Target, urease accessory protein UreF: MNRGNKLLDYAKLLDPSVQVGGFTHFFGMDTHIKEGTIRTAEELESFMRCQLHPSLVRLEGMAIKGIYTATDHKDTWRIALIDKLVHVQRTPPELREQATIIGKRLIKLSRALHPWIDFSPLEQIFAKYNSVGCLPTVHAWINHHLDIPVEEAVLGYLHSAMNACVSEASKVIPLSENTTRELLARLTADLEDEWTTVSASSPDAHVHPTSMSMKSLFPSFHMLGAGLHAYRA

Starting minibinder: MAEELRRELRDFVDNNSEDLDPAYLEALEEVLEASSEAESFEESKDVFMEQFDENPEFLVRLARGFAREAARAAR

The predicted pose of the binder on its target:
């Protein structure tokens, strides 16, 4: 398998220049900047370390891990449930129709970039359960089909989200290139430590033929509440 | 099968009721009530999913309950 080429193609999909709006609200950061609670590099770092990183790790990180497990067990209902939980916690009610359109565009782009990946089962899941196709769900599907280890899939997503937020903040907050580089270095280390801590404390999804036990429904309390502070709808 | 899912959810609520946020417990009870008429395992799952579709505030209440518990546990 040409894993290096497939990983490079996927990295292009997450490139902000190719993105179709997957990080449009930057997890609530745009609201904080507009309201004047994030105005300096120090305030940005504090927001990212204290609010954004714990939220990303517990919601998107655990969602990707959960989708990996659900895909391994062909648990289509669970994939849809995780997708819905991410969606409701990240998308203000007034923007939920738009999120569906973004999800469809993301799959269309992903098919063009990765013709060897079968997206039909994922589209059938979204149609059957009326779920959205959030970026973390599509990301997990692609990475799983590229045989990328779950830890790399999670950290790749988390780094991309963090970098997108810093890049967007730099358009408004005066940040030199040196300040930005140092900020990203510190934040990257913190993010990886947070993920390691949270993932180690979460019980693994149990492995069984049906994956329909109660443990499958609520594998982590972190996931069910991690994103609500990110918007003020 | 539907009854087994409901029993496991009931057991979870009963075993954790003292440590869970009341809003989360209320939301879980609504899931149990919505699923009470389901005749099969697949029907129970569909009822559960429909509750989320028809009432996004149900998901919001669950998420708030878990966020409150996560904050309390971190202390």

All structures and binding outcomes here are computed predictions, and none has been measured experimentally.

## Variant 1: F48V

What happens when F48V shrinks an aromatic side chain in the binder's helix 3?

Prediction: Modelled affinity stays about level. The binder has no reliable placement on the target with either residue, so contacts cannot explain the result. The starting sequence remains the working design.

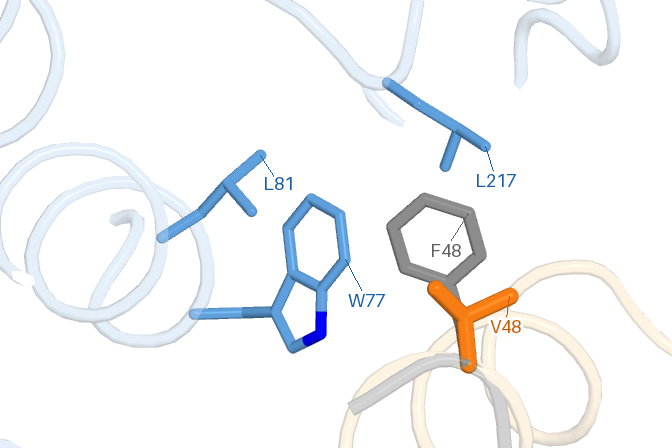
F48V with target Trp77, Leu81 and Leu217; close-ups show the old side chain in gray, the new in orange and target residues in blue. Only one of the repeated predictions is pictured each time, with dashes for its possible hydrogen bonds; a bond that most other predictions lack is treated as absent in the text.

## Variant 2: K45Q and A63V

What if K45Q removes a charge from helix 3 while A63V adds bulk to helix 4?

Prediction: Expected binding hardly changes. The binder's placement is still uncertain, and neither mutation is kept.

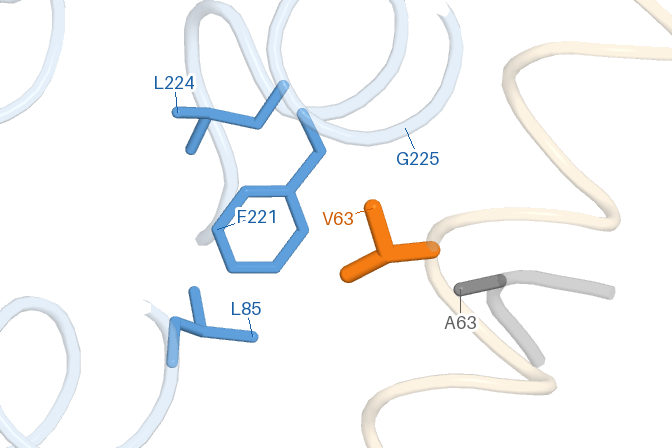
A63V with target Leu85, Phe221 and Leu224, the old binder laid onto the new pose.

## Variant 3: M49A and A63M

How does the binder fare when M49A removes a methionine from helix 3 and A63M adds one to helix 4?

Prediction: It is less likely to bind, by the model. With no dependable pose before or after, the loss cannot be traced to a contact or to either mutation. Both are dropped.

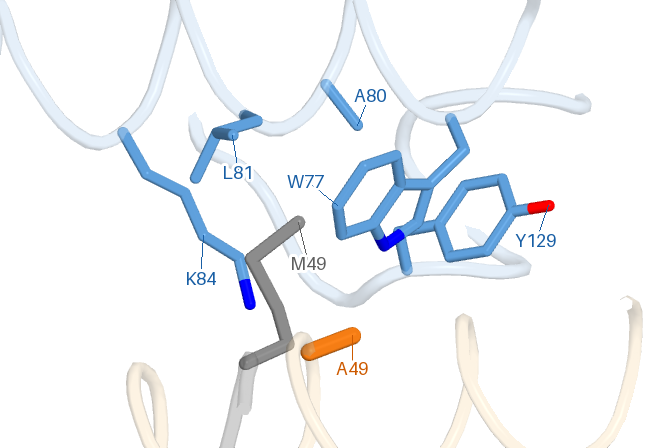
M49A with target Trp77, Ala80, Leu81, Lys84 and Tyr129.

## Variant 4: N15R and F66M

What follows from N15R in helix 1 together with F66M in helix 4?

Prediction: Computed affinity is much the same. The flexible Met66 rests against target Phe221, while Arg15 finds no lasting partner on the target. The working design is unchanged.

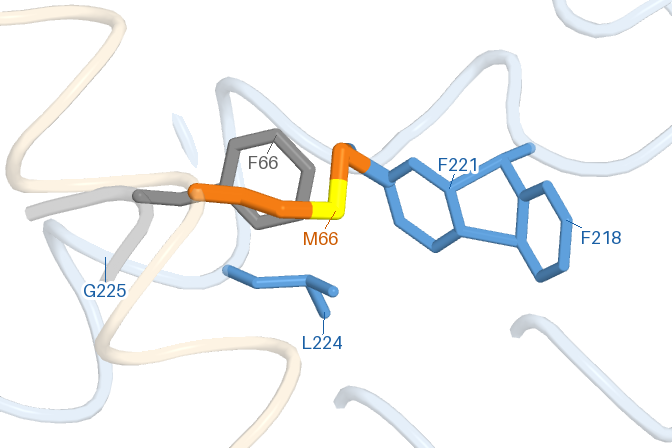
F66M with target Phe218, Phe221, Leu224 and Gly225.

## Variant 5: F41R and S44V

What if helix 3 takes a positive charge through F41R and a small hydrophobic group through S44V?

Prediction: Predicted affinity rises. The binder now has a defined pose, with Arg41 lying against target Met212 and hydrogen bonding to its backbone. Arginine suits such a loop, where backbone carbonyls can be free to accept a bond. Val44 makes no consistent target contact, but the two mutations are not tested separately. Both enter the working design.

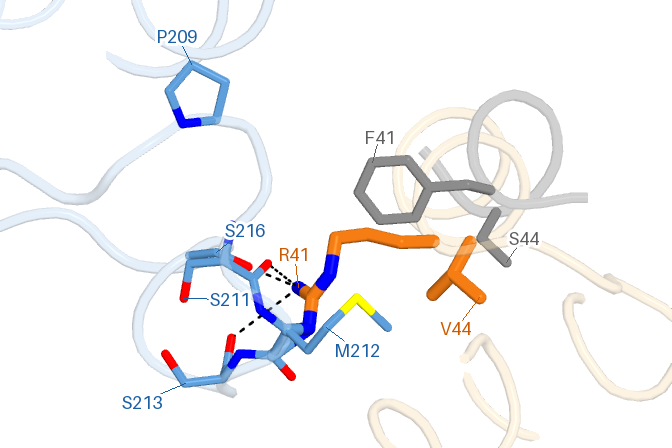
F41R and S44V with target Pro209, Ser211, Met212 and Ser213.

## Variant 6: D53A and E57P

What is the effect of removing two negative charges, with D53A in helix 3 and E57P in helix 4?

Prediction: There is no clear predicted gain or loss. The salt bridges from Asp53 to target Lys84 and from Glu57 to target Arg96 disappear, and the binder shifts. Its Glu54 now pairs with Lys84, and its Pro56 replaces Val60 against target Val88. Such substitute contacts may offset those lost. Neither mutation is retained.

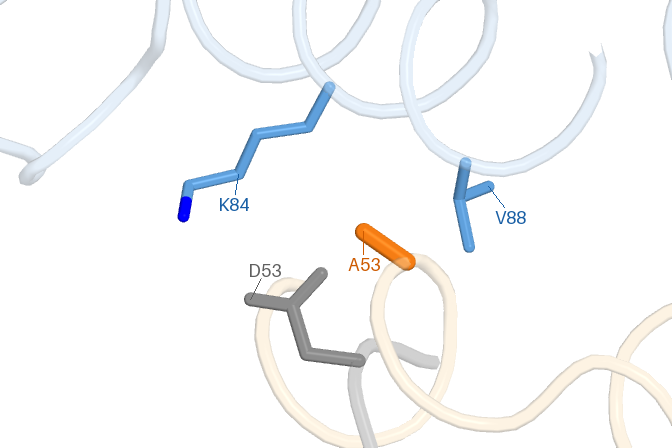
D53A with target Lys84 and Val88, the old binder laid onto the new pose.

## Variant 7: A70F

Does it matter if A70F puts a large ring near the end of helix 4?

Prediction: Modelled binding holds steady. Neither alanine nor phenylalanine consistently touches the target here, so the added hydrophobic surface apparently goes unused. Ala70 stays.

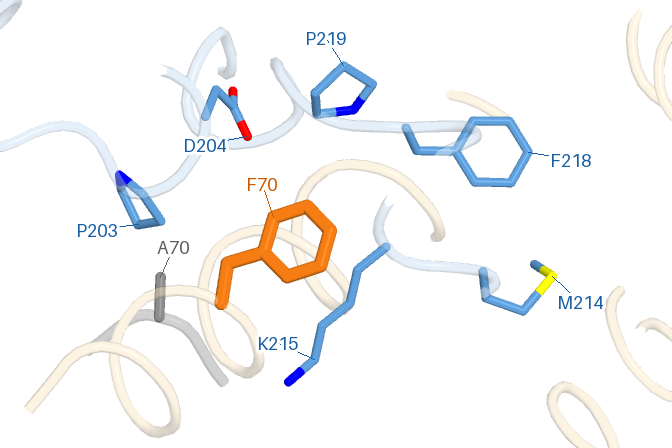
A70F with target Met214, Lys215 and Phe218, the old binder laid onto the new pose.

## Variant 8: F66Y and A70M

What do F66Y and A70M, a turn apart on helix 4, do together?

Prediction: Expected affinity is essentially unchanged. Phe66 lies against target Phe218 and Phe221, whereas Tyr66 keeps Phe218 and trades Phe221 for target Met214 and Leu224. Met70 only grazes Phe221. This looks like an even exchange, and the pair is set aside.

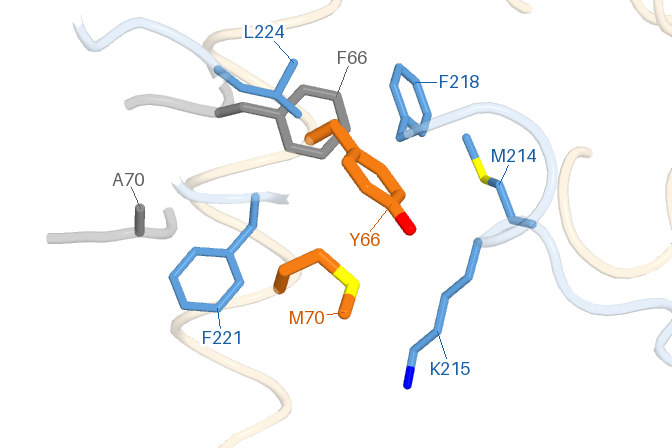
F66Y and A70M with target Met214, Phe218, Phe221 and Leu224.

## Variant 9: L9W and M49Y

How does the interface respond to two aromatic rings, from L9W in helix 1 and M49Y in helix 3?

Prediction: Predicted affinity falls sharply. In the working design, Leu9 touches target Met214, and Met49 nestles among target Trp77, Ala80, Leu81, Lys84 and Tyr129. The variant can no longer be placed reliably. Bulky, rigid rings probably fail to fit where aliphatic chains do, though either mutation could be responsible. Both are discarded.

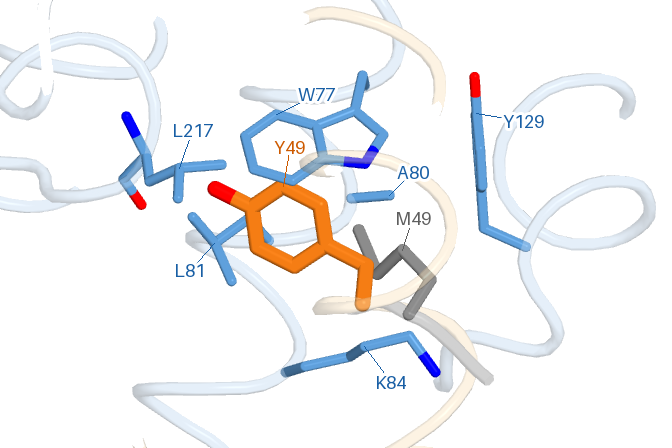
M49Y with target Trp77, Leu81, Lys84 and Tyr129, the variant laid onto the earlier design's pose.

## Variant 10: F66L

What happens when F66L swaps a ring in helix 4 for a branched chain?

Prediction: The binder is about as likely to bind, by the model. Leu66 keeps target Phe221 but loses Phe218, and binder Arg64 leaves target Leu228. Position 66 seems not to require an aromatic ring. The working design keeps Phe66.

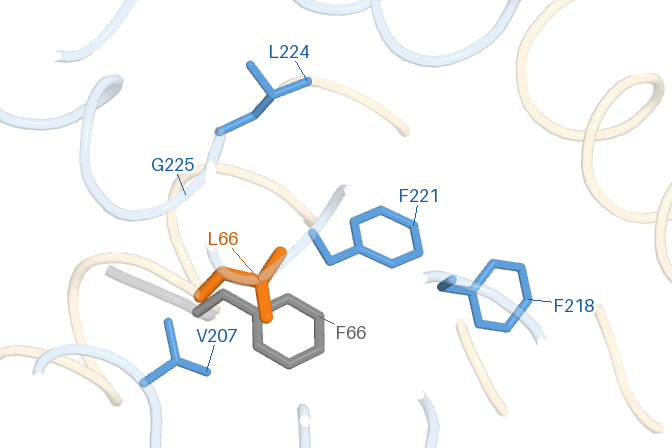
F66L with target Phe218, Phe221, Leu224 and Gly225.

## Variant 11: R41E and A63M

What if R41E reverses a charge in helix 3 while A63M lengthens a side chain in helix 4?

Prediction: Computed affinity scarcely moves. Glu41 still touches target Met212 but lacks the backbone hydrogen bond. Where Ala63 meets target Gln89, Met63 reaches target Leu85, Phe218 and Leu224. Meanwhile binder Phe66 loses target Phe221, and Arg64 loses target Leu228. Gains and losses may cancel, and neither mutation is kept.

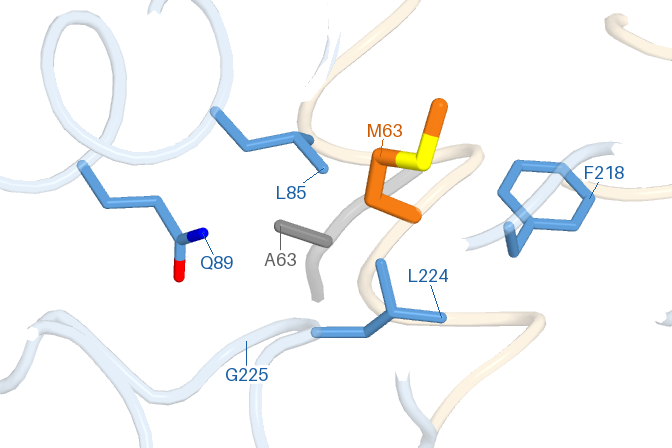
A63M with target Leu85, Gln89, Phe218 and Leu224.

## Variant 12: L59F

What comes of enlarging a hydrophobic residue early in helix 4 with L59F?

Prediction: The mutation is predicted to boost binding. The contacts do not explain why: Leu59 touches target Leu85, whereas Phe59 has no persistent target partner. Binder Phe12 also loses target Met214, and Phe66 loses target Phe218. An effect on the binder's own packing is possible. L59F joins the working design.

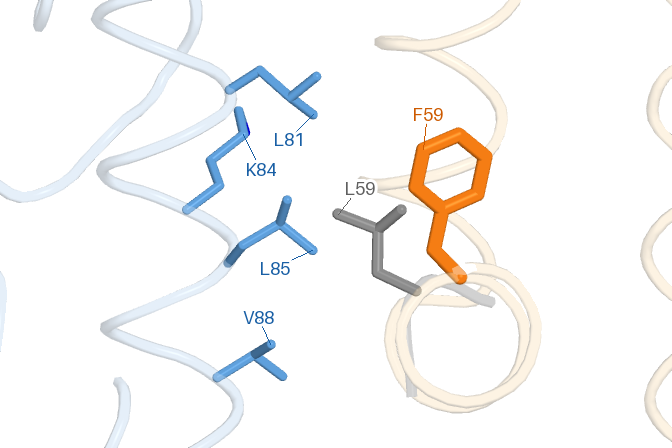
L59F with target Leu81, Lys84, Leu85 and Val88.

## Variant 13: F48I and F52I

What happens when F48I and F52I replace two rings on helix 3 with isoleucine?

Prediction: The result is a predicted loss. Position 48 gives up target Trp77 and Phe218 for Leu217. Phe52 spans target Leu81, Lys84, Leu85 and Val88, but Ile52 reaches only Lys84. In this design, the smaller side chains seem to cover the hydrophobic surface less well. Both phenylalanines stay.

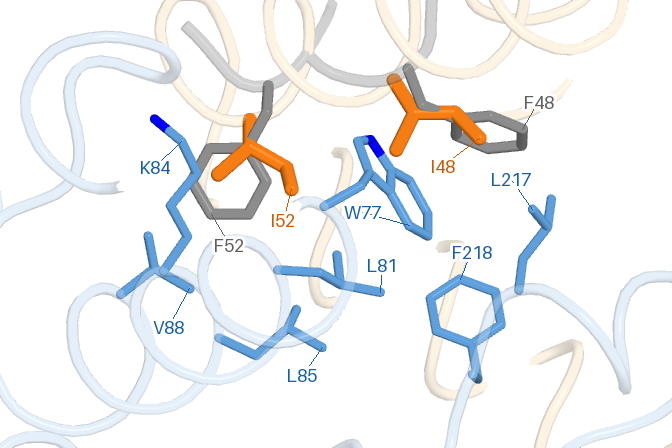
F48I and F52I with target Trp77, Lys84, Leu217 and Phe218.

## Variant 14: F52I and F66M

And if F52I in helix 3 is paired with F66M in helix 4?

Prediction: Modelled affinity falls. Ile52 again retains only target Lys84, while Met66 keeps target Phe221 and exchanges Met214 and His222 for Leu224. The binder shifts, bringing its Phe59 onto target Leu85 and Phe218 but pulling its Ala63, Arg64 and Ala67 off target Phe221, Leu228 and Gly225, respectively. That rearrangement may be the cost. The pair is dropped.

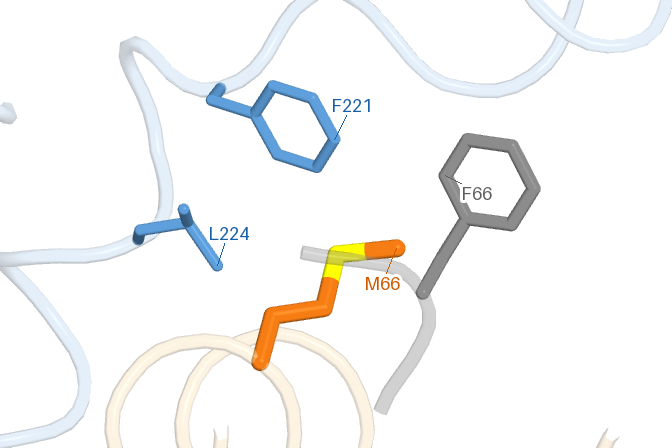
F66M with target Phe221 and Leu224, the old binder laid onto the new pose.

## Variant 15: S35L and F66M

How does F66M fare alongside S35L, which replaces a small polar residue in helix 2?

Prediction: This variant is more likely to bind, by the model. Met66 lies against target Phe218 and Phe221, giving up Met214 and His222. Binder Phe12 regains target Met214 and Phe48 adds target Leu217, although Ala63 loosens from Phe221.

Neither residue at position 35 has a regular target partner. Since F66M brings no predicted gain in its earlier pairings, Leu35 may help from within the binder, but no variant isolates it. Both mutations are carried forward.

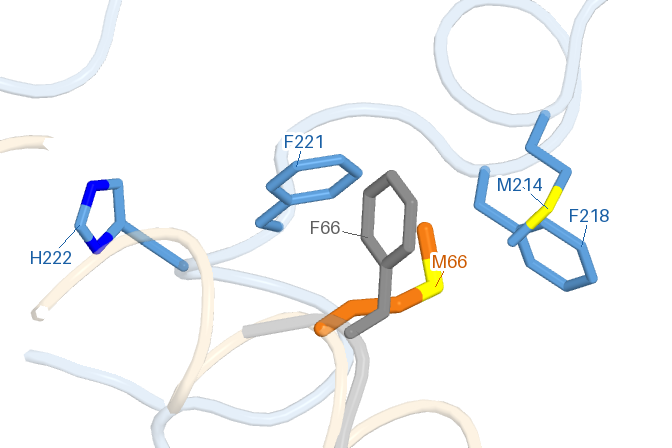
F66M with target Met214, Phe218, Phe221 and His222.

## Variant 16: E57D and A67V

What if E57D shortens an acidic side chain in helix 4 while A67V enlarges an alanine farther along?

Prediction: The pair is predicted to diminish binding. Asp57 preserves the salt bridge to target Arg96 and Val67 still meets target Gly225, but binder Phe12 loses target Met214. The local contacts offer no clear cause, though a shorter acid or extra bulk against glycine could alter how the binder sits. Neither mutation is kept.

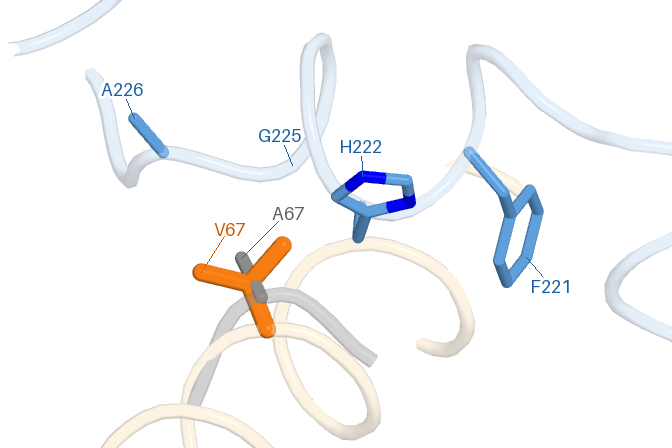
A67V with target Phe221, His222, Gly225 and Ala226.

## Variant 17: A63M

What does A63M in helix 4 do on its own?

Prediction: Predicted affinity falls. Ala63 only brushes target Phe221, Leu224 and Gly225, while Met63 presses against target Leu85 and Leu224. Binder Ala67 gains Leu224, but Phe12 loses target Met214. In this working design, the longer side chain may add local contact at the expense of the fit elsewhere. Ala63 is retained.

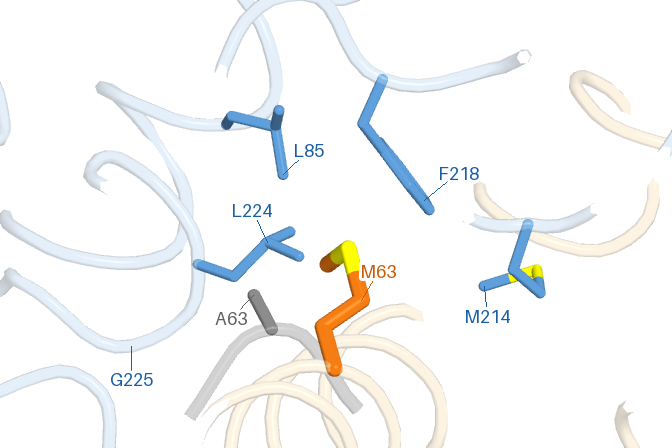
A63M with target Leu85, Met214, Leu224 and Gly225.

## Variant 18: F48I and F52I

What do F48I and F52I do in helix 3 of the present working design?

Prediction: They bring a predicted gain. Ile48 releases target Leu217 but keeps Trp77 and Phe218, the contacts it loses in variant 13. Ile52 again touches only target Lys84, giving up Leu81, Leu85 and Val88.

The sequence differs from variant 13 only by S35L and F66M, so the outcome depends on that background, perhaps because it lets Ile48 stay against the target's aromatic rings. Both mutations are kept.

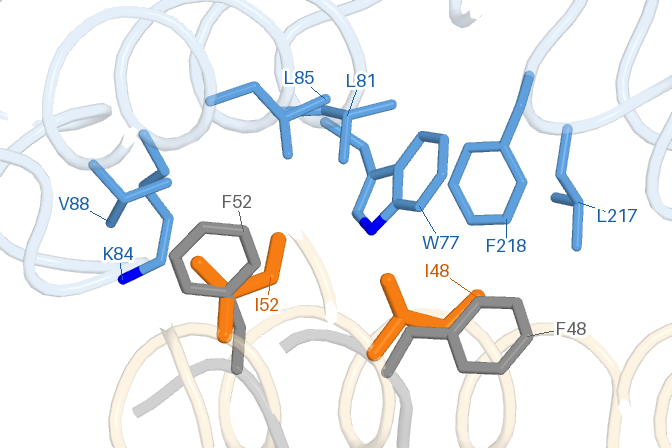
F48I and F52I with target Trp77, Lys84, Leu217 and Phe218.

## The overall best design

Variant 18 is the best design: MAEELRRELRDFVDNNSEDLDPAYLEALEEVLEALSEAESREEVKDVIMEQIDENPEFFVRLARGMAREAARAAR

It carries S35L, F41R, S44V, F48I, F52I, L59F and F66M, and is far more likely to bind than the starting sequence, by the model.

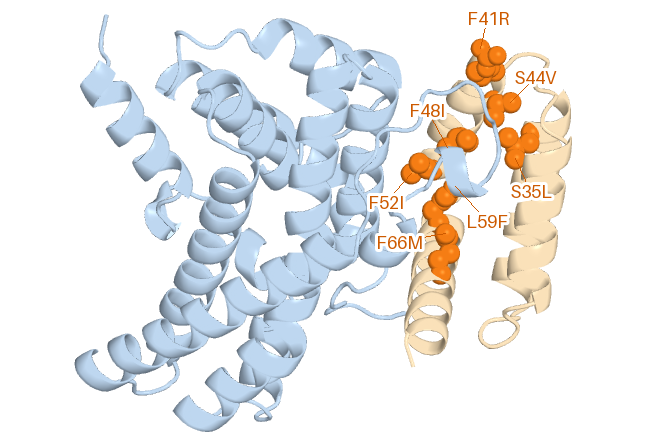
The final complex, with the target pale blue, the binder pale orange and side chains that differ from the start as orange spheres.

## What does UreF want from a binder?

The predictions favor a largely hydrophobic interface. On binder helix 3, a flexible Met49 fits among target Trp77, Ala80, Leu81, Lys84 and Tyr129, and position 48 needs a hydrophobic side chain that reaches target Trp77 and Phe218. On helix 1, Leu5, Leu9 and Phe12 gather around target Met214, whose backbone hydrogen bonds to binder Glu8. On helix 4, Pro56 and Val60 cover target Val88, while Leu62, Ala63 and Met66 meet target Phe221. Position 66 appears to accept several sizeable hydrophobic residues.

Charged residues complete the modelled interface. Binder Arg41 ends up hydrogen bonded to the backbone of target Pro209, and binder Asp53 and Glu57 pair with target Lys84 and Arg96. Variants lacking these side chains hold level when other contacts form, so none appears indispensable. The favored design also has Leu35 and Phe59, although neither steadily touches the target.

The predictions argue against large rings at binder positions 9 and 49 together, and lean toward small alanines at 63 and 67. They favor the isoleucine pair at 48 and 52 only alongside Leu35 and Met66, so shrinking those side chains without that background is best avoided.